# Shaping a nanobody to the surface of a DUF1273 domain-containing protein

Target, a DUF1273 domain-containing protein from Oscillospiraceae (possibly one domain of it): MREKTCCFTGHRVIPARSLPALAKELEQTLRRLIGAGVRYFGAGGALGFDTLAAETVLRLKGEYPGIRLILVLPCRDQTRGWREADVRRYRDILSRADKVVYTAERYSPGCMHRRNRHLVENSSVCVAYCTRETGGSAYTAQYARQRGLRLVLLGAGERPPSCAGGPSSL

Binder, the starting nanobody: QVQLQESGGGLVQAGGSLRLSCVASGRINDDYIMVWFRQAPGKERKFVAAISESDPLYAESVKGRFTISRDNAKNTVHLQMNSLKPEDTAVYYCHSEHEPTGAEYWGKGTQVTVSS

Computed backbone of the complex, before any changes:
Amino acid sequence: MREKTCCFTGHRVIPARSLPALAKELEQTLRRLIGAGVRYFGAGGALGFDTLAAETVLRLKGEYPGIRLILVLPCRDQTRGWREADVRRYRDILSRADKVVYTAERYSPGCMHRRNRHLVENSSVCVAYCTRETGGSAYTAQYARQRGLRLVLLGAGERPPSCAGGPSSL
Amino acid sequence: QVQLQESGGGLVQAGGSLRLSCVASGRINDDYIMVWFRQAPGKERKFVAAISESDPLYAESVKGRFTISRDNAKNTVHLQMNSLKPEDTAVYYCHSEHEPTGAEYWGKGTQVTVSS
Repeated sequence: MREKTCCFTGHRVIPARSLPALAKELEQTLRRLIGAGVRYFGAGGALGFDTLAAETVLRLKGEYPGIRLILVLPCRDQTRGWREADVRRYRDILSRADKVVYTAERYSPGCMHRRNRHLVENSSVCVAYCTRETGGSAYTAQYARQRGLRLVLLGAGERPPSCAGGPSSL
Repeated sequence: QVQLQESGGGLVQAGGSLRLSCVASGRINDDYIMVWFRQAPGKERKFVAAISESDPLYAESVKGRFTISRDNAKNTVHLQMNSLKPEDTAVYYCHSEHEPTGAEYWGKGTQVTVSS
């Protein structure tokens, strides 16, 4: 199962200008992975890239009925403090997912890192939208690389080289 | 608002050791990713090590020689640097990100100089 599983990591905010190109690149990437035998797609439920990724998988299920969306969520109250529109989007994804895993019942410091570790450790491929050397997405992408996952980086024209090999510069 | 202050840098001979400390003015808990970067003169800043709640990550060039650790009760992060080499000479920066909000903080850096 791990060998047929892809996880996602990425920024919580996607610039509106970047969104059309990112969405197209993501879809093309997922089609390639499905063609290569990936069947399970794990998403973390966060705003931004996680949401885009989950929605893209759900749309592709119409064409590839054998693929599955697995939500791995840091806690049951992840949406605390979110705008109502974002909560509605989250609930729609939640209702359409094939499986939901909560790594904790309630929020506690560090729960998002534990959720990310669970995603990476149960996957063989990580698709990442990481445009800067710092941040949680850069950390998770680096973790995936060091755990031996195949790392697929999106947003090449926006990304400094440091996201791929470490945070230094360029 | 978190302010970060590094200490423990200095001059050391190759093969020696140093221990860097980073003290935060505000509480850091397991929602914070703590990172060490370094920047050699005239070079780009480079990742050295990071720690989330408990899992460390290391740049390949320092793996096995450096150890990152954190003590949330003391609001500190440490970088134990062993078997130092001249190519480790750099200003070392502490960096913090609060993952839920994305807020980022940088220290002012501490100089490490490794003589051959």

## The site and the starting contacts

Residues are numbered in order along each chain, not by an antibody scheme. The complexes described here are computed models, and every verdict on binding is a prediction about the interface too, with no experiment behind it.

The nanobody meets two helical stretches of the target, one around His113, Arg114 and Arg117, the other running from Tyr139 to Gln146. Loops fill in the rest: Tyr107 to Gly110, Arg132 to Gly135, and Arg12. The surface is therefore rich in positive charge, with tyrosines offering aromatic faces. The binder's first loop sits by Pro109, its second loop spans both helices, and its third loop brings several acidic residues close to Arg132.

Each round makes one change to the reference, the best design so far. A change is carried forward only if the result becomes the new reference.

## The second loop along the Tyr139 helix

The first round changes the binder's tyrosine 58 to asparagine. This residue sits at the end of the second loop, where its backbone hydrogen-bonds to the target's Gln146. Predicted binding is unchanged, and the reference keeps its tyrosine. The asparagine only grazes Gln146, and the binder's Asp55 loses its contact with the target's Tyr143. The tyrosine ring was probably adding little, since the model shows it making no target contact of its own.

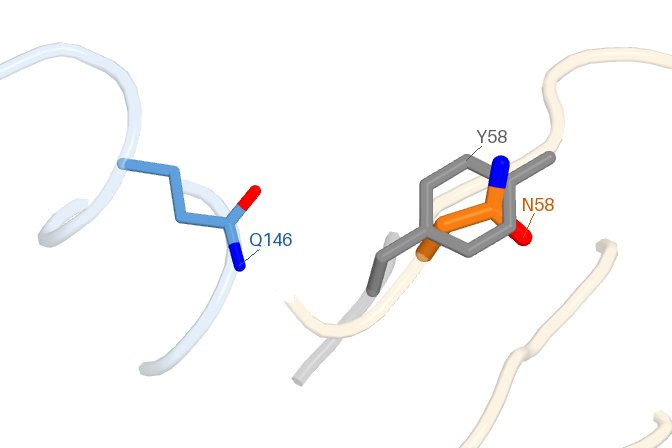
Tyrosine 58 to asparagine, near the target's Gln146; the old side chain is gray, the new one orange and the target's residues blue. The close-ups each come from a single predicted structure, whose polar contacts are dashed; only those that persist from model to model count as bonds in the text.

Next comes leucine 57 to arginine. In the reference this binder leucine lies against the target's Tyr139, Gln142, Tyr143 and Gln146. The arginine is predicted to bind worse, so leucine stays. The model does not place the new side chain reliably, so no replacement contacts can be read from it. A likely reason is that a charged group is a poor substitute for an apolar one beside two tyrosines.

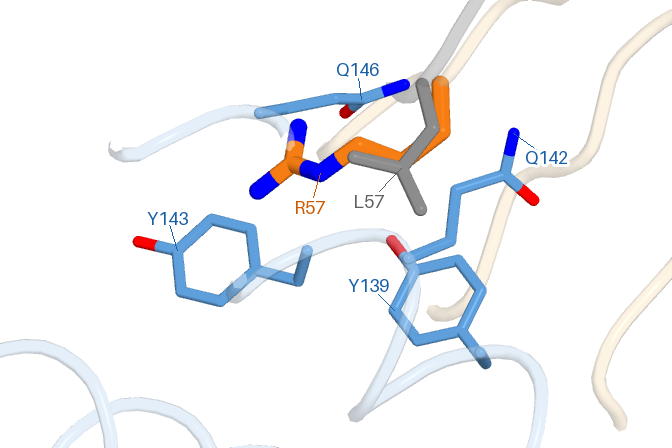
Leucine 57 to arginine, with the target's Tyr139, Gln142, Tyr143 and Gln146.

The same leucine 57 is then changed to serine, with the same four target residues at stake. This too is computed to be unfavorable, and the reference is kept. Again the new side chain has no dependable position. Serine is small and polar, so it probably cannot supply the apolar surface that leucine offers.

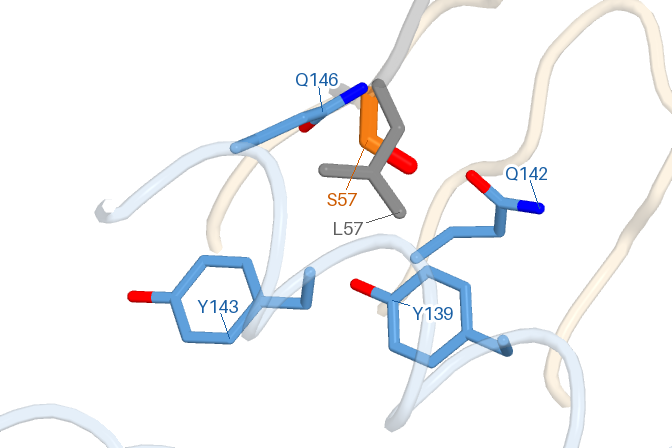
Leucine 57 to serine, with the target's Tyr139, Gln142, Tyr143 and Gln146.

Two positions earlier, aspartate 55 becomes asparagine. The binder's aspartate forms a salt bridge with the target's Arg117, touches Tyr143, and hydrogen-bonds to Tyr139 through its backbone. Predicted binding is unchanged, and aspartate remains in the reference. Asparagine still touches Arg117 and keeps the backbone bond, but loses the salt bridge and the contact with Tyr143. Meanwhile the binder's Ser52 gains a hydrogen bond to Arg117, which may help offset the lost charge.

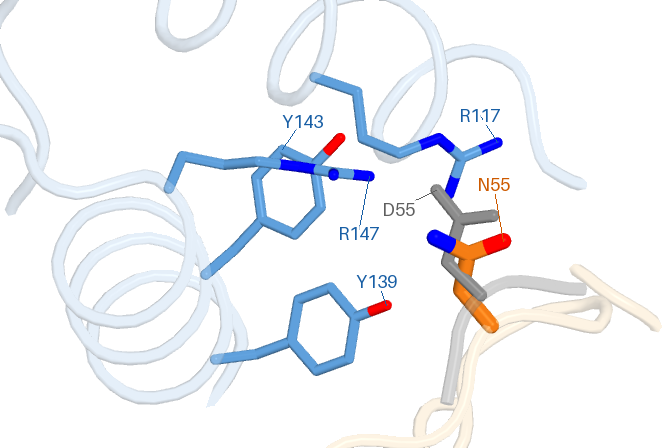
Aspartate 55 to asparagine, with the target's Arg117, Tyr139 and Tyr143.

## The first loop at Pro109

In the first loop, aspartate 31 is changed to asparagine. The binder's aspartate rests against the target's Pro109, and its side chain hydrogen-bonds to Tyr107 and to the backbone of Gly110. The change brings a predicted loss and is not carried forward. The model gives the asparagine no trustworthy placement, so the contacts cannot settle why. The two side chains are nearly the same size, which suggests that the negative charge matters.

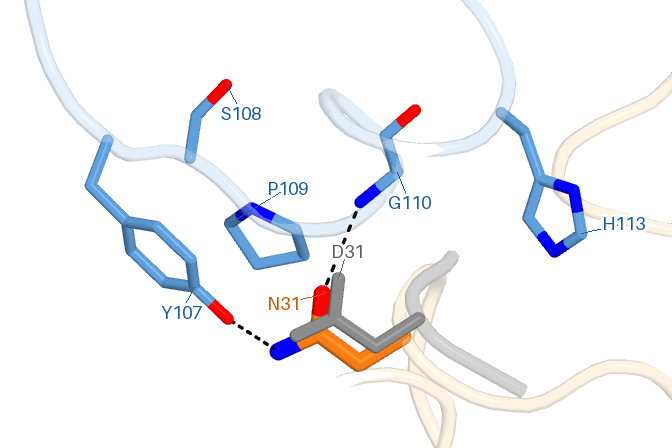
Aspartate 31 to asparagine, with the target's Tyr107, Pro109 and Gly110.

## Between His113 and Tyr139

Back in the second loop, serine 52 is changed to tyrosine. The binder's serine touches the target's His113 and Tyr139 and hydrogen-bonds to Tyr139. The result is a large predicted gain, and tyrosine 52 enters the reference. The new side chain touches the same two residues, without the hydrogen bond. Around it, the binder's Asp55 picks up a hydrogen bond and contact with His113 but leaves Tyr143, Ile33 loses His113, and Glu53 loses its salt bridge with Arg117. The larger aromatic side chain probably covers more of the surface between the two helices.

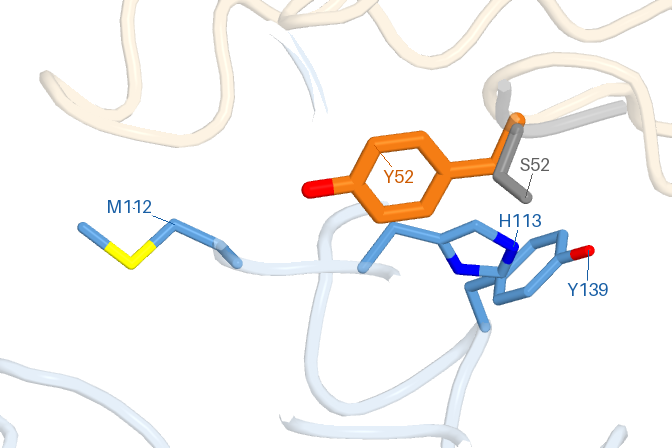
Serine 52 to tyrosine, with the target's His113 and Tyr139.

## The third loop near Arg12

Glycine 102, in the binder's third loop, becomes glutamate. The glycine has no steady contact with the target. Predicted binding is improved, and glutamate 102 joins tyrosine 52 in the reference. Its side chain now rests against the target's Arg12 and hydrogen-bonds to that residue's backbone. Glycine has no side chain to reach with, so the gain plausibly comes from filling unused space.

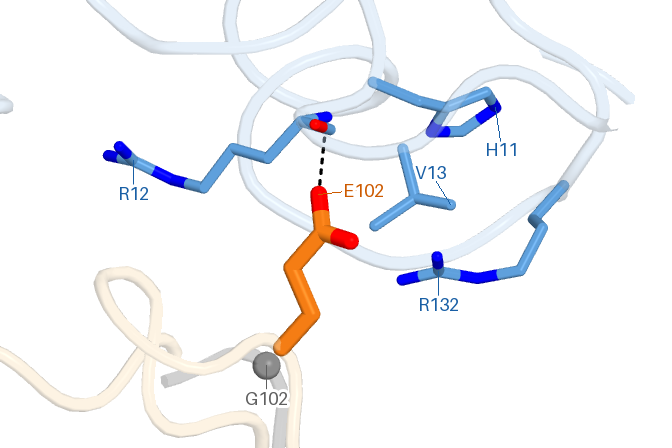
Glycine 102 to glutamate, with the target's Arg12 and Arg132.

## The first and second loops around His113

Position 31 returns, this time with aspartate changed to tryptophan. At stake are the same contacts with the target's Tyr107, Pro109 and Gly110. The tryptophan is predicted to bind far worse, and the reference keeps aspartate. The new ring does lie against Tyr107, Ser108 and Pro109, but both hydrogen bonds are gone. Nearby, the binder's Asn29 loses Pro109 and Ile33 loses Tyr139. Added aromatic contact apparently does not repay the loss of a charged, hydrogen-bonding group.

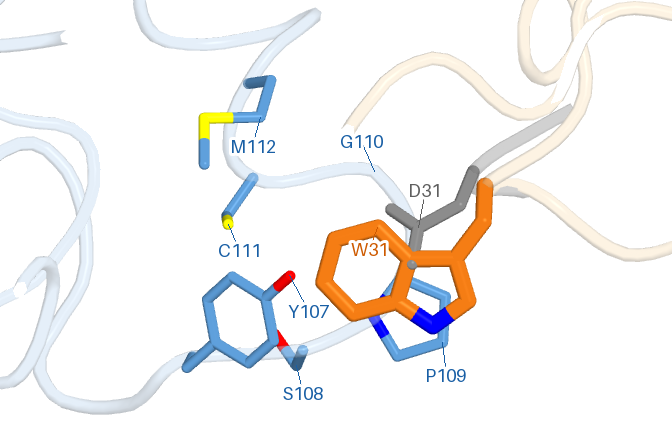
Aspartate 31 to tryptophan, with the target's Tyr107, Ser108, Pro109 and Gly110.

At position 52, tyrosine is changed to phenylalanine. The binder's tyrosine lies against the target's His113 and Tyr139. Phenylalanine is computed to be unfavorable and is dropped. It touches the same two residues, while the backbone bond from the binder's Tyr58 to Gln146 disappears. The contacts do not fully explain the loss. Only a hydroxyl group has been removed, so some polarity at this position may be worth having.

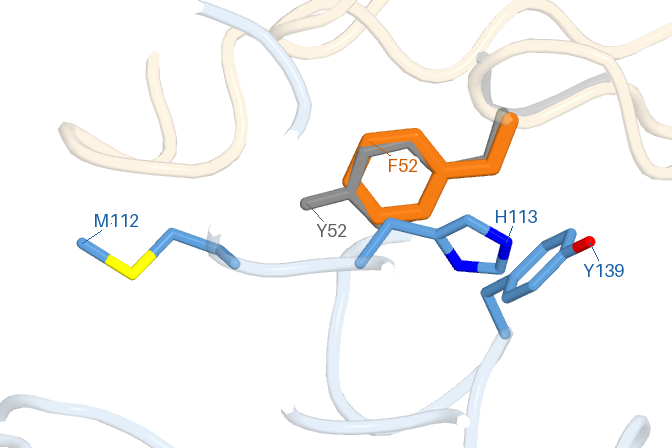
Tyrosine 52 to phenylalanine, with the target's His113 and Tyr139.

Its neighbor, glutamate 53, is changed to proline. In the reference the glutamate touches the target's His113 and Arg114 and forms a salt bridge with Arg114. Predicted binding is reduced, so glutamate stays. Proline touches only His113. The backbone of the binder's Tyr52 gains hydrogen bonds to His113 and Tyr139, yet Ile33 loses Tyr139. The likeliest cost is the missing negative charge opposite Arg114.

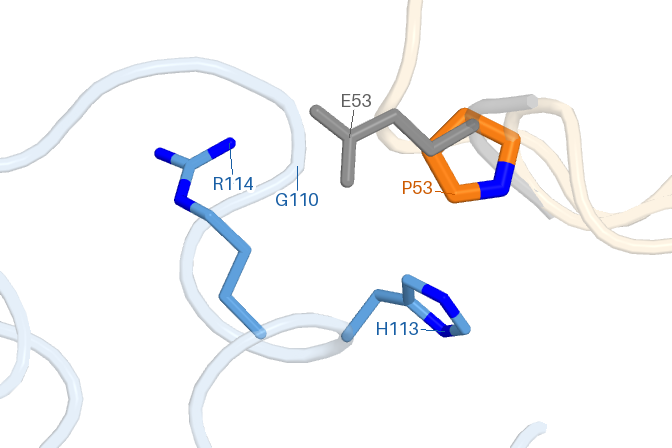
Glutamate 53 to proline, with the target's His113 and Arg114.

## The third loop at Arg132 and Gly135

Glutamate 97 becomes threonine. The binder's glutamate forms a salt bridge with the target's Arg132, rests on Gly135, and hydrogen-bonds to the backbone of Gly135. The change is computed to be favorable, and threonine 97 is carried forward alongside tyrosine 52 and glutamate 102. Threonine keeps both contacts with Gly135, while the binder's Glu102 takes up a salt bridge with Arg132. With other acidic residues close by, one fewer negative charge may ease repulsion within the loop.

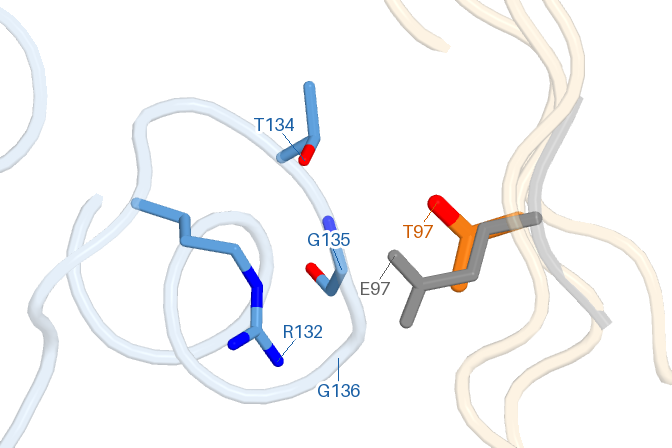
Glutamate 97 to threonine, with the target's Arg132 and Gly135.

## Across the whole surface

Leucine 57 is now changed to phenylalanine. In the current reference the binder's leucine touches the target's Tyr139, Gln142 and Tyr143. Phenylalanine is predicted to bind worse, and the reference stands. The ring touches Gln142 and Gln146 but neither tyrosine. Further off, the binder's Arg45 loses its salt bridge with Glu133, Tyr58 its backbone bond to Gln146, and Thr97 its bond to the backbone of Gly135. The bulkier ring seems to fit less well where leucine met the tyrosines.

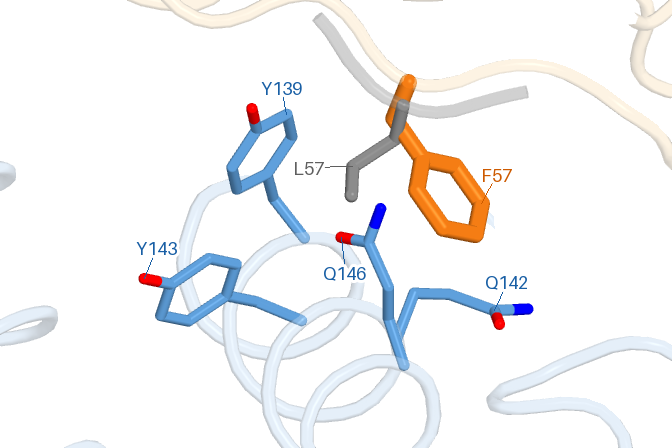
Leucine 57 to phenylalanine, with the target's Tyr139, Gln142, Tyr143 and Gln146.

Tyrosine 52 is next changed to glutamine, again where the binder's tyrosine meets the target's His113 and Tyr139. Predicted binding is unchanged, and tyrosine is retained. Glutamine touches His113 and hydrogen-bonds to it, but gives up Tyr139. The binder's Glu99 gains a hydrogen bond to Asn116 and contact with Gly136, while losing a salt bridge with Arg12. The new polar bond may make up for the lost aromatic contact.

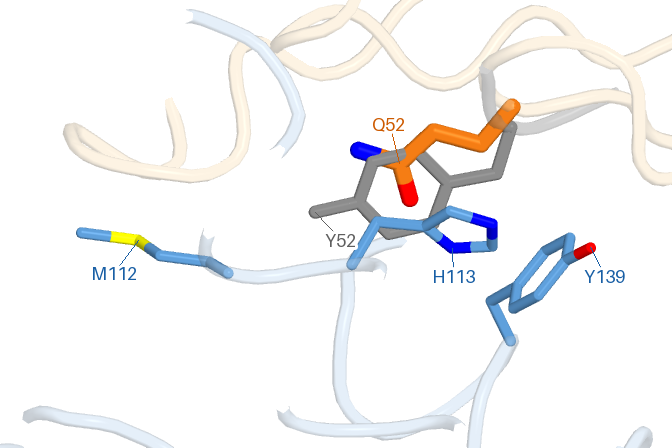
Tyrosine 52 to glutamine, with the target's His113 and Tyr139.

Glutamate 102 is changed to tryptophan. The binder's glutamate touches the target's Arg12, hydrogen-bonds to its backbone, and forms a salt bridge with Arg132. The model sees no net change in predicted binding, and glutamate stays. Tryptophan lies against Arg12 and Val13 instead. Elsewhere the binder's Glu99 gains a hydrogen bond to the backbone of Gly136 but leaves Met112, and Thr97 loses its bond to Gly135. Broad aromatic contact may stand in for the charged interactions here.

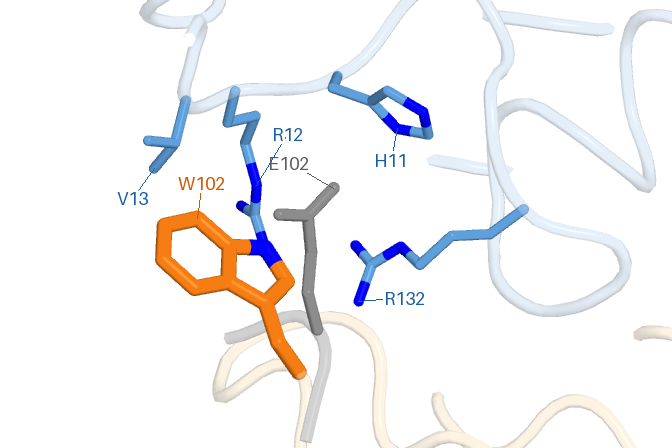
Glutamate 102 to tryptophan, with the target's Arg12, Val13 and Arg132.

Leucine 57 is changed to tyrosine, with the target's Tyr139, Gln142 and Tyr143 as the contacts at risk. There is a predicted loss, and leucine is kept. Tyrosine hydrogen-bonds to Gln142 and touches Gln146, but leaves both target tyrosines. The binder's Arg45 again loses Glu133, and Thr97 loses Gly135. One added hydrogen bond does not appear to repay the lost apolar contact.

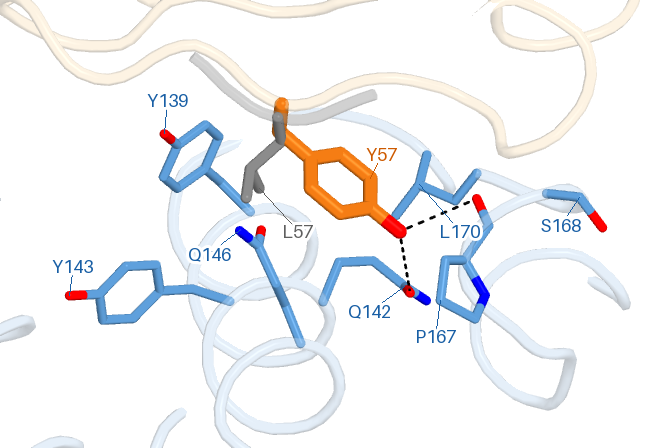
Leucine 57 to tyrosine, with the target's Tyr139, Gln142, Tyr143 and Gln146.

In the first loop, isoleucine 33 is changed to serine. The binder's isoleucine lies against the target's Gly135 and Tyr139. Predicted binding is reduced, and isoleucine remains. Serine makes no steady contact with the target. New hydrogen bonds arise from the binder's Asp30 to Gly110, Tyr52 to His113 and Glu99 to Gly136, but they seem not to compensate. A small polar side chain probably cannot replace isoleucine's apolar surface.

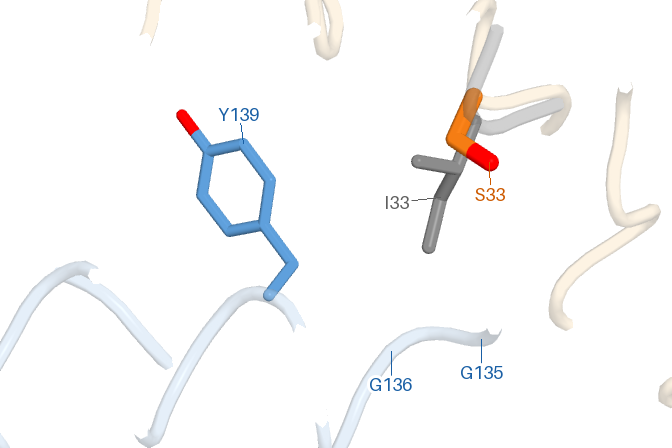
Isoleucine 33 to serine, with the target's Gly135, Gly136 and Tyr139.

## The resulting design

The best design carries tyrosine 52, threonine 97 and glutamate 102, and is predicted to bind far better than the starting nanobody.

Final binder: QVQLQESGGGLVQAGGSLRLSCVASGRINDDYIMVWFRQAPGKERKFVAAIYESDPLYAESVKGRFTISRDNAKNTVHLQMNSLKPEDTAVYYCHSTHEPTEAEYWGKGTQVTVSS

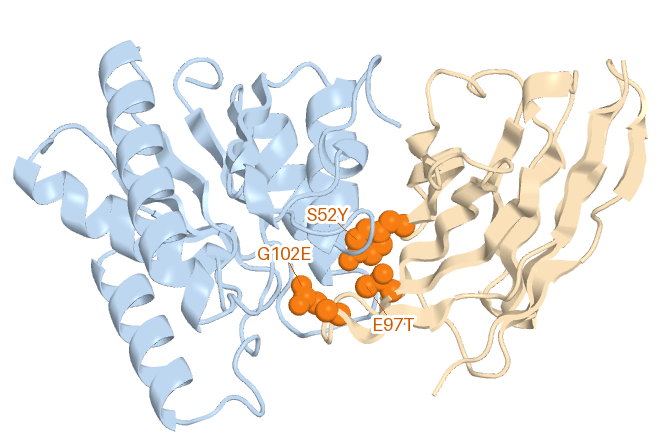
The whole final complex, target in pale blue and binder in pale orange, with the side chains that differ from the start as orange spheres.

## What this target wants from a binder

The predictions favor apolar side chains of moderate size facing the target's Tyr139 helix. Leucine at binder position 57 outdoes charged, small polar and aromatic replacements alike. Isoleucine at 33 is preferred to serine, the only alternative tried.

Between His113 and Tyr139, position 52 favors a sizeable side chain with some polar character. Tyrosine is far ahead of serine, glutamine matches it, and phenylalanine falls short.

Near the target's basic residues, acidic side chains often help, but not everywhere. Aspartate 31 should stay by Tyr107 and Gly110, since neither asparagine nor tryptophan replaces it. Glutamate 53 is favored opposite Arg114, though only proline was tested, and proline also restricts the backbone. At 55, asparagine does as well as aspartate.

In the third loop, position 102 should carry a side chain that reaches Arg12; glutamate and tryptophan are predicted to be equivalent. Position 97 favors threonine, which holds on to Gly135 while acidic neighbors deal with Arg132. Position 58 tolerates asparagine.

What to avoid, then, is polar or oversized groups at 57, loss of the acid at 31, and an empty position at 102. More contact alone is no guarantee: tryptophan 31 gains surface and still fares far worse in the predictions.